Editing a minibinder against a Sphingomonas DUF6894 protein

The starting design is a 68-residue minibinder that lays a strand and a helix against its target, a DUF6894 domain-containing protein from Sphingomonas. All structures and binding outcomes here come from computation, not measurement.

Target sequence: MSIFYFNLSDHTVDPDDEGTELQSVAEARAQAIMFAGNYLGDNPDLLDEGATFKVQVTDADRKPLFSVVITIDEAGPI

Starting binder: EEEEEEEDDEISPFEITAYVEEVGGDDDDDDDDGFAEYRLTIRLRGPKKYRKKYIKKAAKLIKQLAKQ

Predicted starting complex, target first:
Amino acid sequence: MSIFYFNLSDHTVDPDDEGTELQSVAEARAQAIMFAGNYLGDNPDLLDEGATFKVQVTDADRKPLFSVVITIDEAGPI
Amino acid sequence: EEEEEEEDDEISPFEITAYVEEVGGDDDDDDDDGFAEYRLTIRLRGPKKYRKKYIKKAAKLIKQLAKQ
């Protein structure tokens, strides 16, 4: 079991001080995707056109392992 | 009491695409393994006034992907 930190990195800074204990990096990836989906659903007004936010996952030493990047691409209709 | 509002948006031409893309496996320079970037792109097509509704729908799809 290892501790993973999930840091949101867009125009707002919200570092993860608590961490989450998981069994593998694969579990951390699933949690990062879930976190991104929850955050997006809770904040539908957060992202303007072409906005991007990133969930960075680090290990217990705060060393980056991977990131999940969400981009909203909006095609203006008529 | 039955309140049914017929919204003609059931024929949604709006395209919502969600995928996860691994952007690791870069060049064979030095010890650059073990770092990856997963990109999830949400493409919305439709009237801007429906942006919030589409984003919430996309969020549901993303959470379903995480459970696979």

The binder's second strand pairs with the target strand running from L65 to A75 through backbone hydrogen bonds. Binder Y38, L40, I42 and L44 cover target F66, V68, I70 and I72. Alongside, the binder's second helix rests on a target helix around M34 and G37 and reaches the loop at target P44. Each step edits the parent sequence, meaning the best design so far, and edits carry forward only when a step ranks better.

Step 1 is I42H+A59L, and predicted affinity falls. In the parent sequence, I42 touches target I70 and I72, and A59 faces target L40. The variant cannot be placed reliably on the target. A polar histidine among hydrophobic residues or crowding by leucine could be responsible.

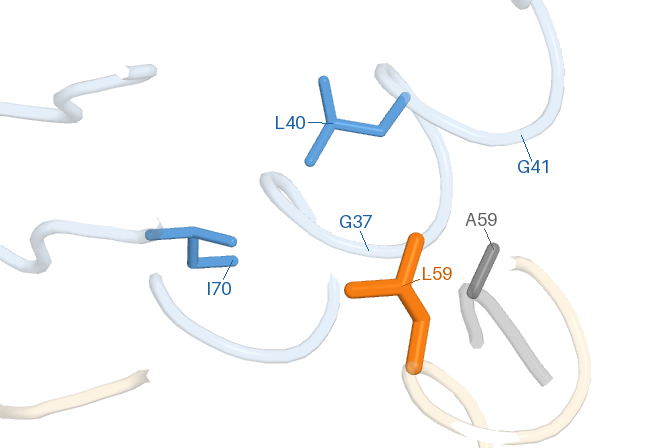
A59L near target G37, L40, G41 and I70, with the old side chain gray, the new one orange and target residues blue. Here and below, any dashes link polar atoms that lie close in one sampled model; the text counts only contacts that most of the models share.

Step 2, F35Y, ranks about the same. The binder's loop residue still lies against target P64 and L65, and as tyrosine it also reaches F66 and hydrogen bonds to S67. Binder R43 loses its salt bridge to target D73, perhaps offsetting the gain.

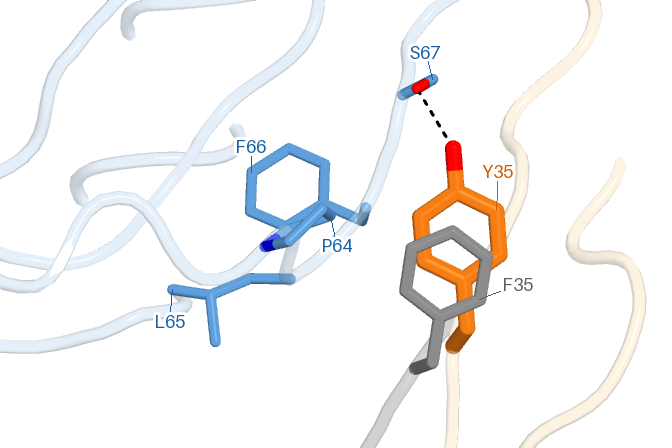
F35Y beside target P64, L65, F66 and S67.

Step 3 tries L44F+A59Q, with little change in predicted affinity. On the binder strand, phenylalanine keeps target I72 and extends to L47 and E74. On the helix, glutamine trades contact with target L40 for a hydrogen bond to the G37 backbone. Binder R51 gives up its salt bridge to target E74, so gains and losses may cancel.

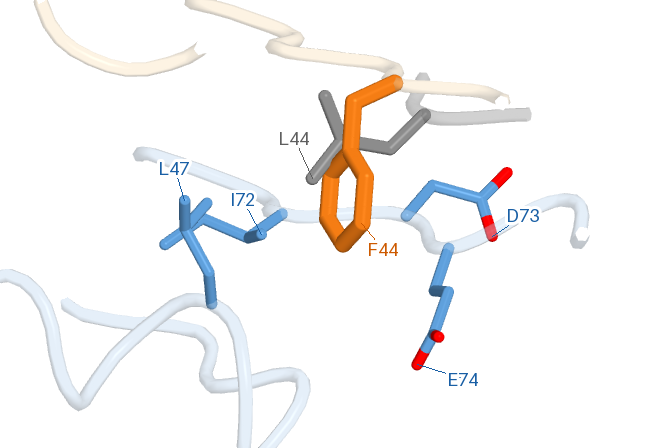
L44F among target L47, I72, D73 and E74.

With L40W+K63R in step 4, the ranking holds steady. Binder L40 touched target I70 and paired with V69 and T71, whereas the bulky tryptophan meets target I33. Arginine hydrogen bonds to the target G37 backbone in place of N38. The binder shifts, and T17 and Y19 of its first strand take over the pairing with target T71 and V69, which may compensate.

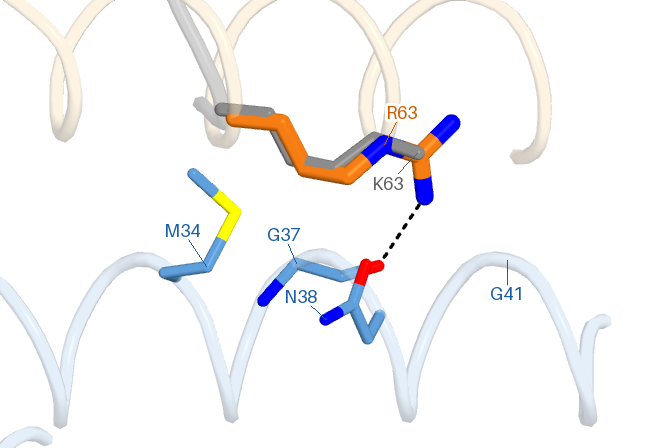
K63R against target M34, G37, N38 and G41.

Step 5, S12R+A36T, leaves predicted affinity essentially unchanged. Both edits sit in binder loops. Arginine grazes target E74 where serine had no lasting contact, while threonine loses alanine's backbone bonds to target L65 and S67 as the binder shifts. The contacts do not explain why this costs so little.

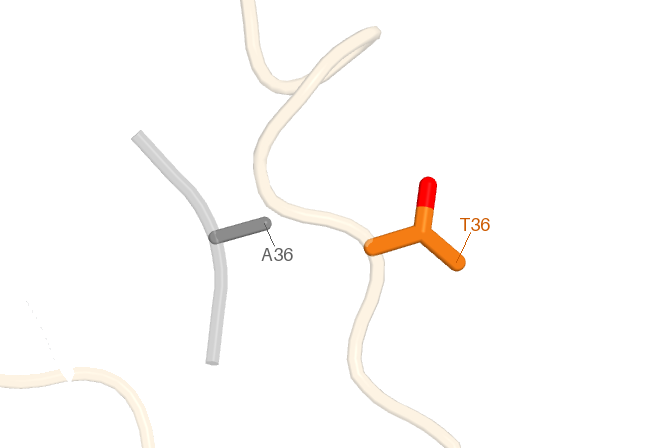
A36T, with the old binder laid onto the new pose and no target residue near enough to draw.

A36R+G46F, step 6, ranks level with the parent sequence. Arginine only brushes target L65, without alanine's backbone bonds, and binder loop position 46 has no lasting contact before or after. Neither larger side chain seems to find much to hold.

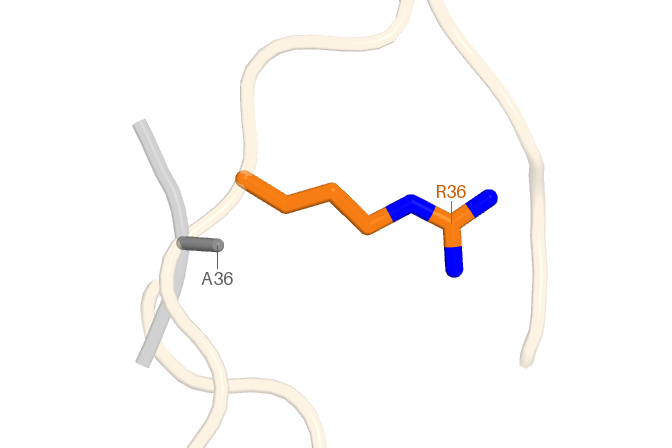
A36R, with the old binder overlaid on the new pose and no target residue within drawing range.

Step 7 makes F14R+K56R, and predicted affinity rises. Binder loop position 14 stays off the interface. On the helix, lysine rested on target P44, while arginine lightly touches G41 and P44. Along the strand, binder E37 gains a hydrogen bond to target S67, R39 meets target T71, and binder L40 meets target V68. Better strand seating may help, as may added positive charge near an acidic target, but neither edit can be credited alone. Both enter the parent sequence.

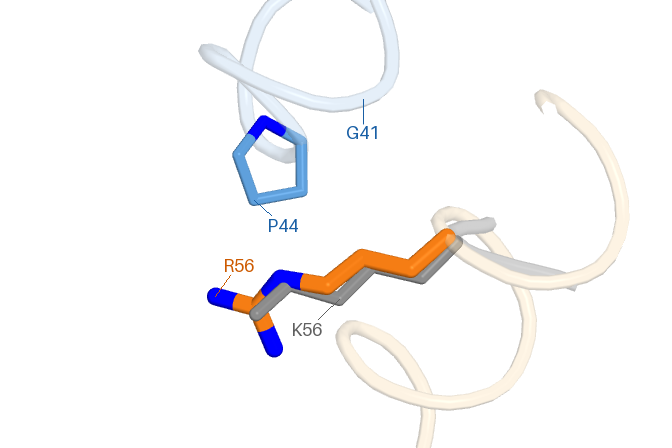
K56R near target G41 and P44.

Step 8 applies F35Y to this new parent sequence, and predicted affinity hardly moves. Tyrosine again adds target F66 and a hydrogen bond to S67, while binder E37 loses its salt bridge to target K54. The hydroxyl appears to offer no net benefit.

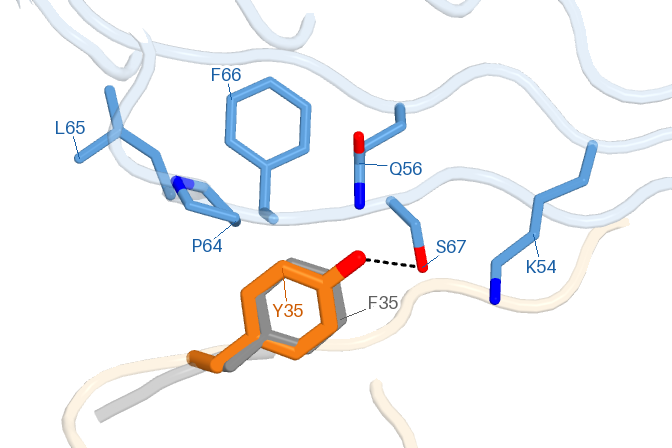
F35Y with target K54, Q56, P64, L65, F66 and S67.

I42V, in step 9, ranks worse. Valine, one carbon smaller, preserves the backbone bonds to target T71 and D73 and the contact with I72. However, binder E37 loses its links to target K54 and S67, and binder R39 leaves target T71. A smaller side chain may seat the strand less well, though its own contacts do not show why.

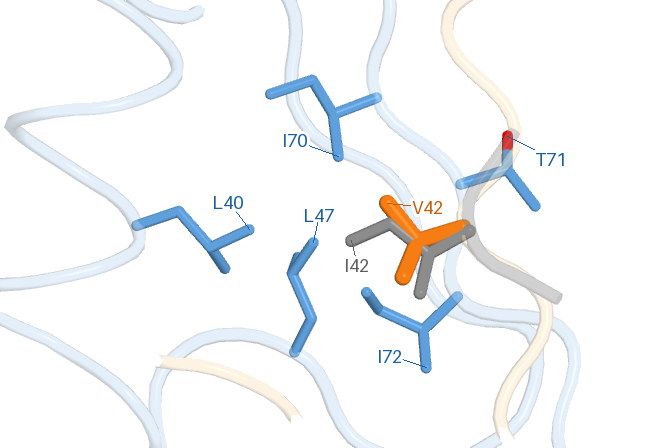
I42V among target L40, L47, I70, T71 and I72.

Step 10 brings R45Q+G46L, and predicted affinity is lower. At the end of the binder strand, glutamine still touches target A75 but lacks arginine's hydrogen bond to the D73 backbone. Leucine, like the glycine it replaces, finds no stable partner, and binder I42 loses target I72. Losing either the charge or glycine's flexibility could matter.

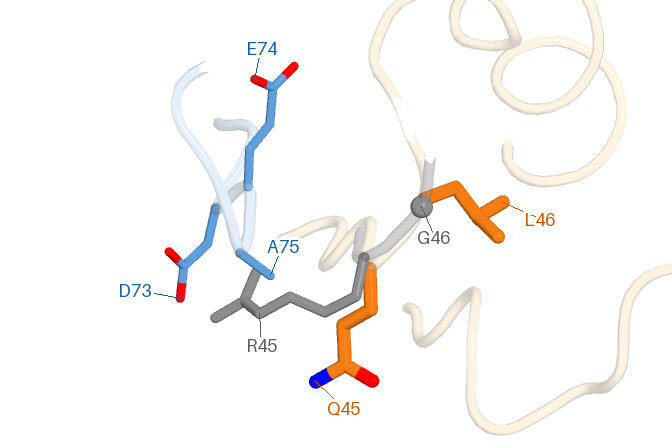
R45Q+G46L beside target D73, E74 and A75.

In step 11, Y38F+R43Y ranks worse. Phenylalanine retains tyrosine's contacts with target R29 and F66, along with its strand pairing. At binder position 43, the salt bridge to target D73 becomes a simple contact. The lost charge is a plausible cause, but binder E37 also loses its polar links, and the edits are not tested separately.

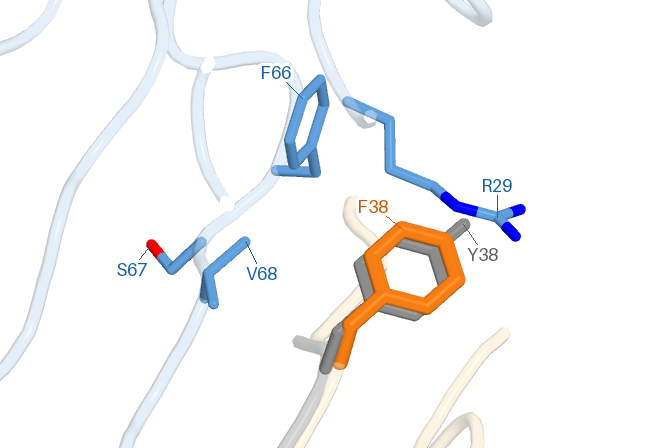
Y38F with target R29, F66, S67 and V68.

Step 12 pairs two strand edits, R39Y+I42M, and predicted affinity falls. Tyrosine adds target V69 to arginine's contact with T71, and methionine reaches target L40 as well as I72. Meanwhile, binder E37 loses target S67 and V69. Tyrosine may displace that neighbor, or flexible methionine may suit the strand less well than branched isoleucine.

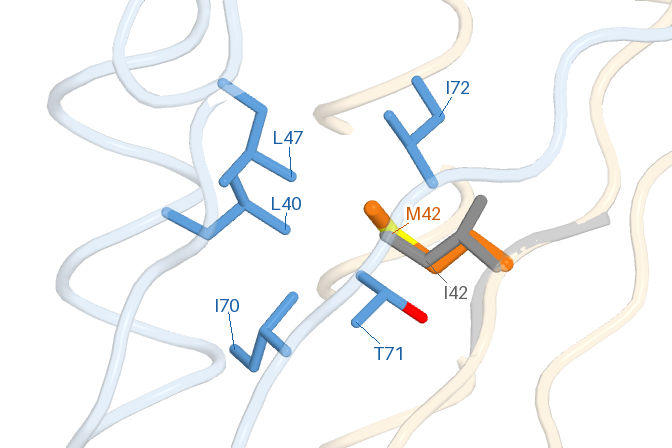
I42M among target L40, L47, I70, T71 and I72.

Step 13 is P47Y, which ranks better. Proline, in the loop after the binder strand, made no lasting contact, whereas tyrosine lies against target P77. Aromatic rings often stack well on proline, so this probably extends the interface. Y47 joins the parent sequence.

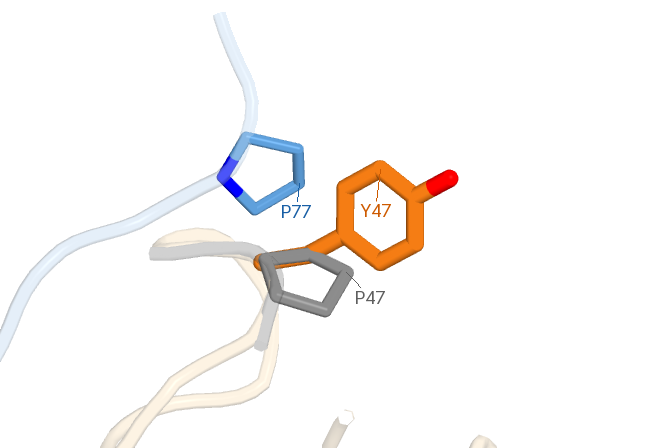
P47Y next to target P77.

For A36R+I42V in step 14, predicted affinity stays about level. Arginine keeps alanine's backbone bond to target S67 and adds pairing with L65. Valine stays paired but loses side-chain contact with target I72. The extra pairing might offset a cost from valine, although the two effects cannot be separated.

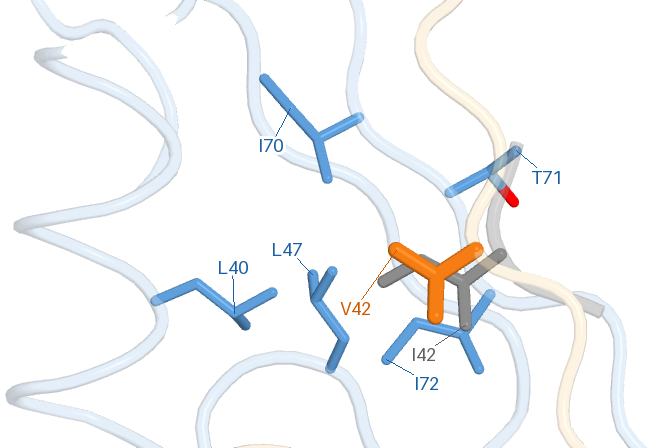
I42V with target L40, L47, I70, T71 and I72 around it.

Step 15 introduces T17D+A36L, and predicted affinity is higher. Position 17, on the binder's first strand, has no lasting target contact either way. Leucine keeps the backbone bond to target S67 and adds hydrophobic contact with F66. Further along, binder I42 gains target I70, L44 gains target E74, and R45 gains target I78. Leucine offers the more direct explanation, but aspartate could contribute indirectly. Both carry forward.

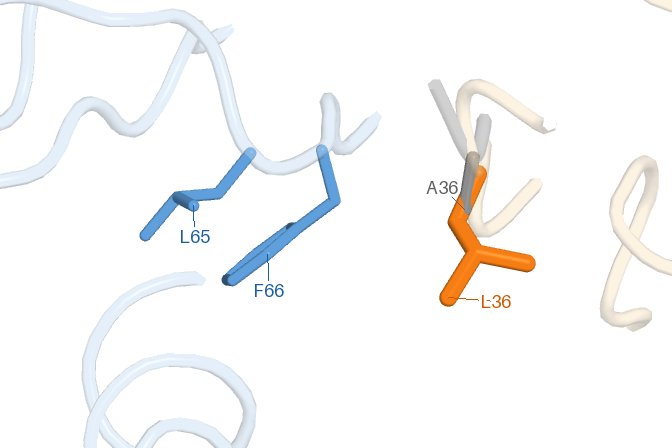
A36L beside target L65 and F66.

Step 16 tests I42V on the updated parent sequence, and it ranks far worse. Isoleucine now touches both target I70 and I72, while valine reaches only I72. Binder G46 also loses its backbone bond to target A75, and binder R51 its salt bridge to target D48. Isoleucine's extra carbon may matter more once it reaches I70.

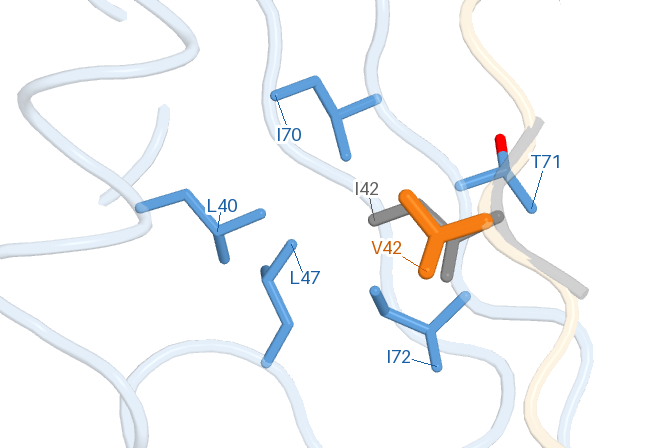
I42V facing target L40, L47, I70, T71 and I72.

The best design is the one from step 15, which carries F14R+T17D+A36L+P47Y+K56R. It ranks far better than the start, and its interface is predicted with confidence.

Final binder: EEEEEEEDDEISPREIDAYVEEVGGDDDDDDDDGFLEYRLTIRLRGYKKYRKKYIRKAAKLIKQLAKQ

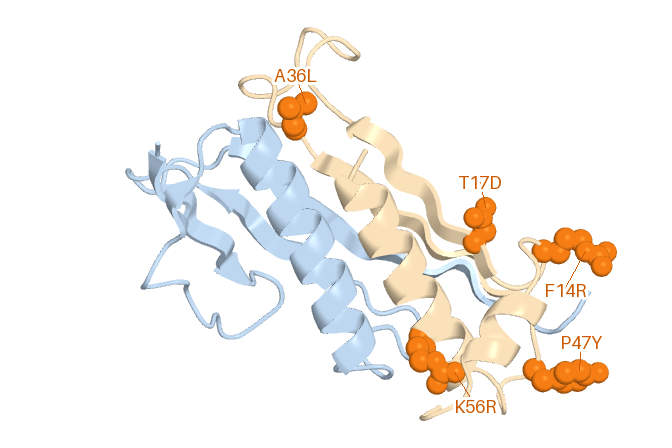
The final complex, with the target pale blue, the binder pale orange and side chains that differ from the start as orange spheres.

For this target, the predictions favor a binder strand paired along target S67 to A75, with an aromatic residue at binder position 38 and hydrophobic ones at 40, 42 and 44. Isoleucine is preferred at 42, against target I70 and I72. At the strand's ends, they favor an aromatic at 35, leucine at 36 against target F66 (tested only with D17), and tyrosine at 47 against target P77. On the binder helix, I55, I62 and A66 supply hydrophobic contact, and K63 hydrogen bonds to target N38. Binder R45 and R51 meet the target's acidic D73, D48 and E74, and arginines at binder positions 14 and 56 are favored as a pair.

The predictions argue against valine at binder position 42 and, less certainly because the edits came in pairs, against histidine or methionine there or replacing the arginines at 39, 43 and 45. Larger side chains that gain contacts while existing salt bridges or hydrogen bonds disappear often bring no rise in predicted affinity.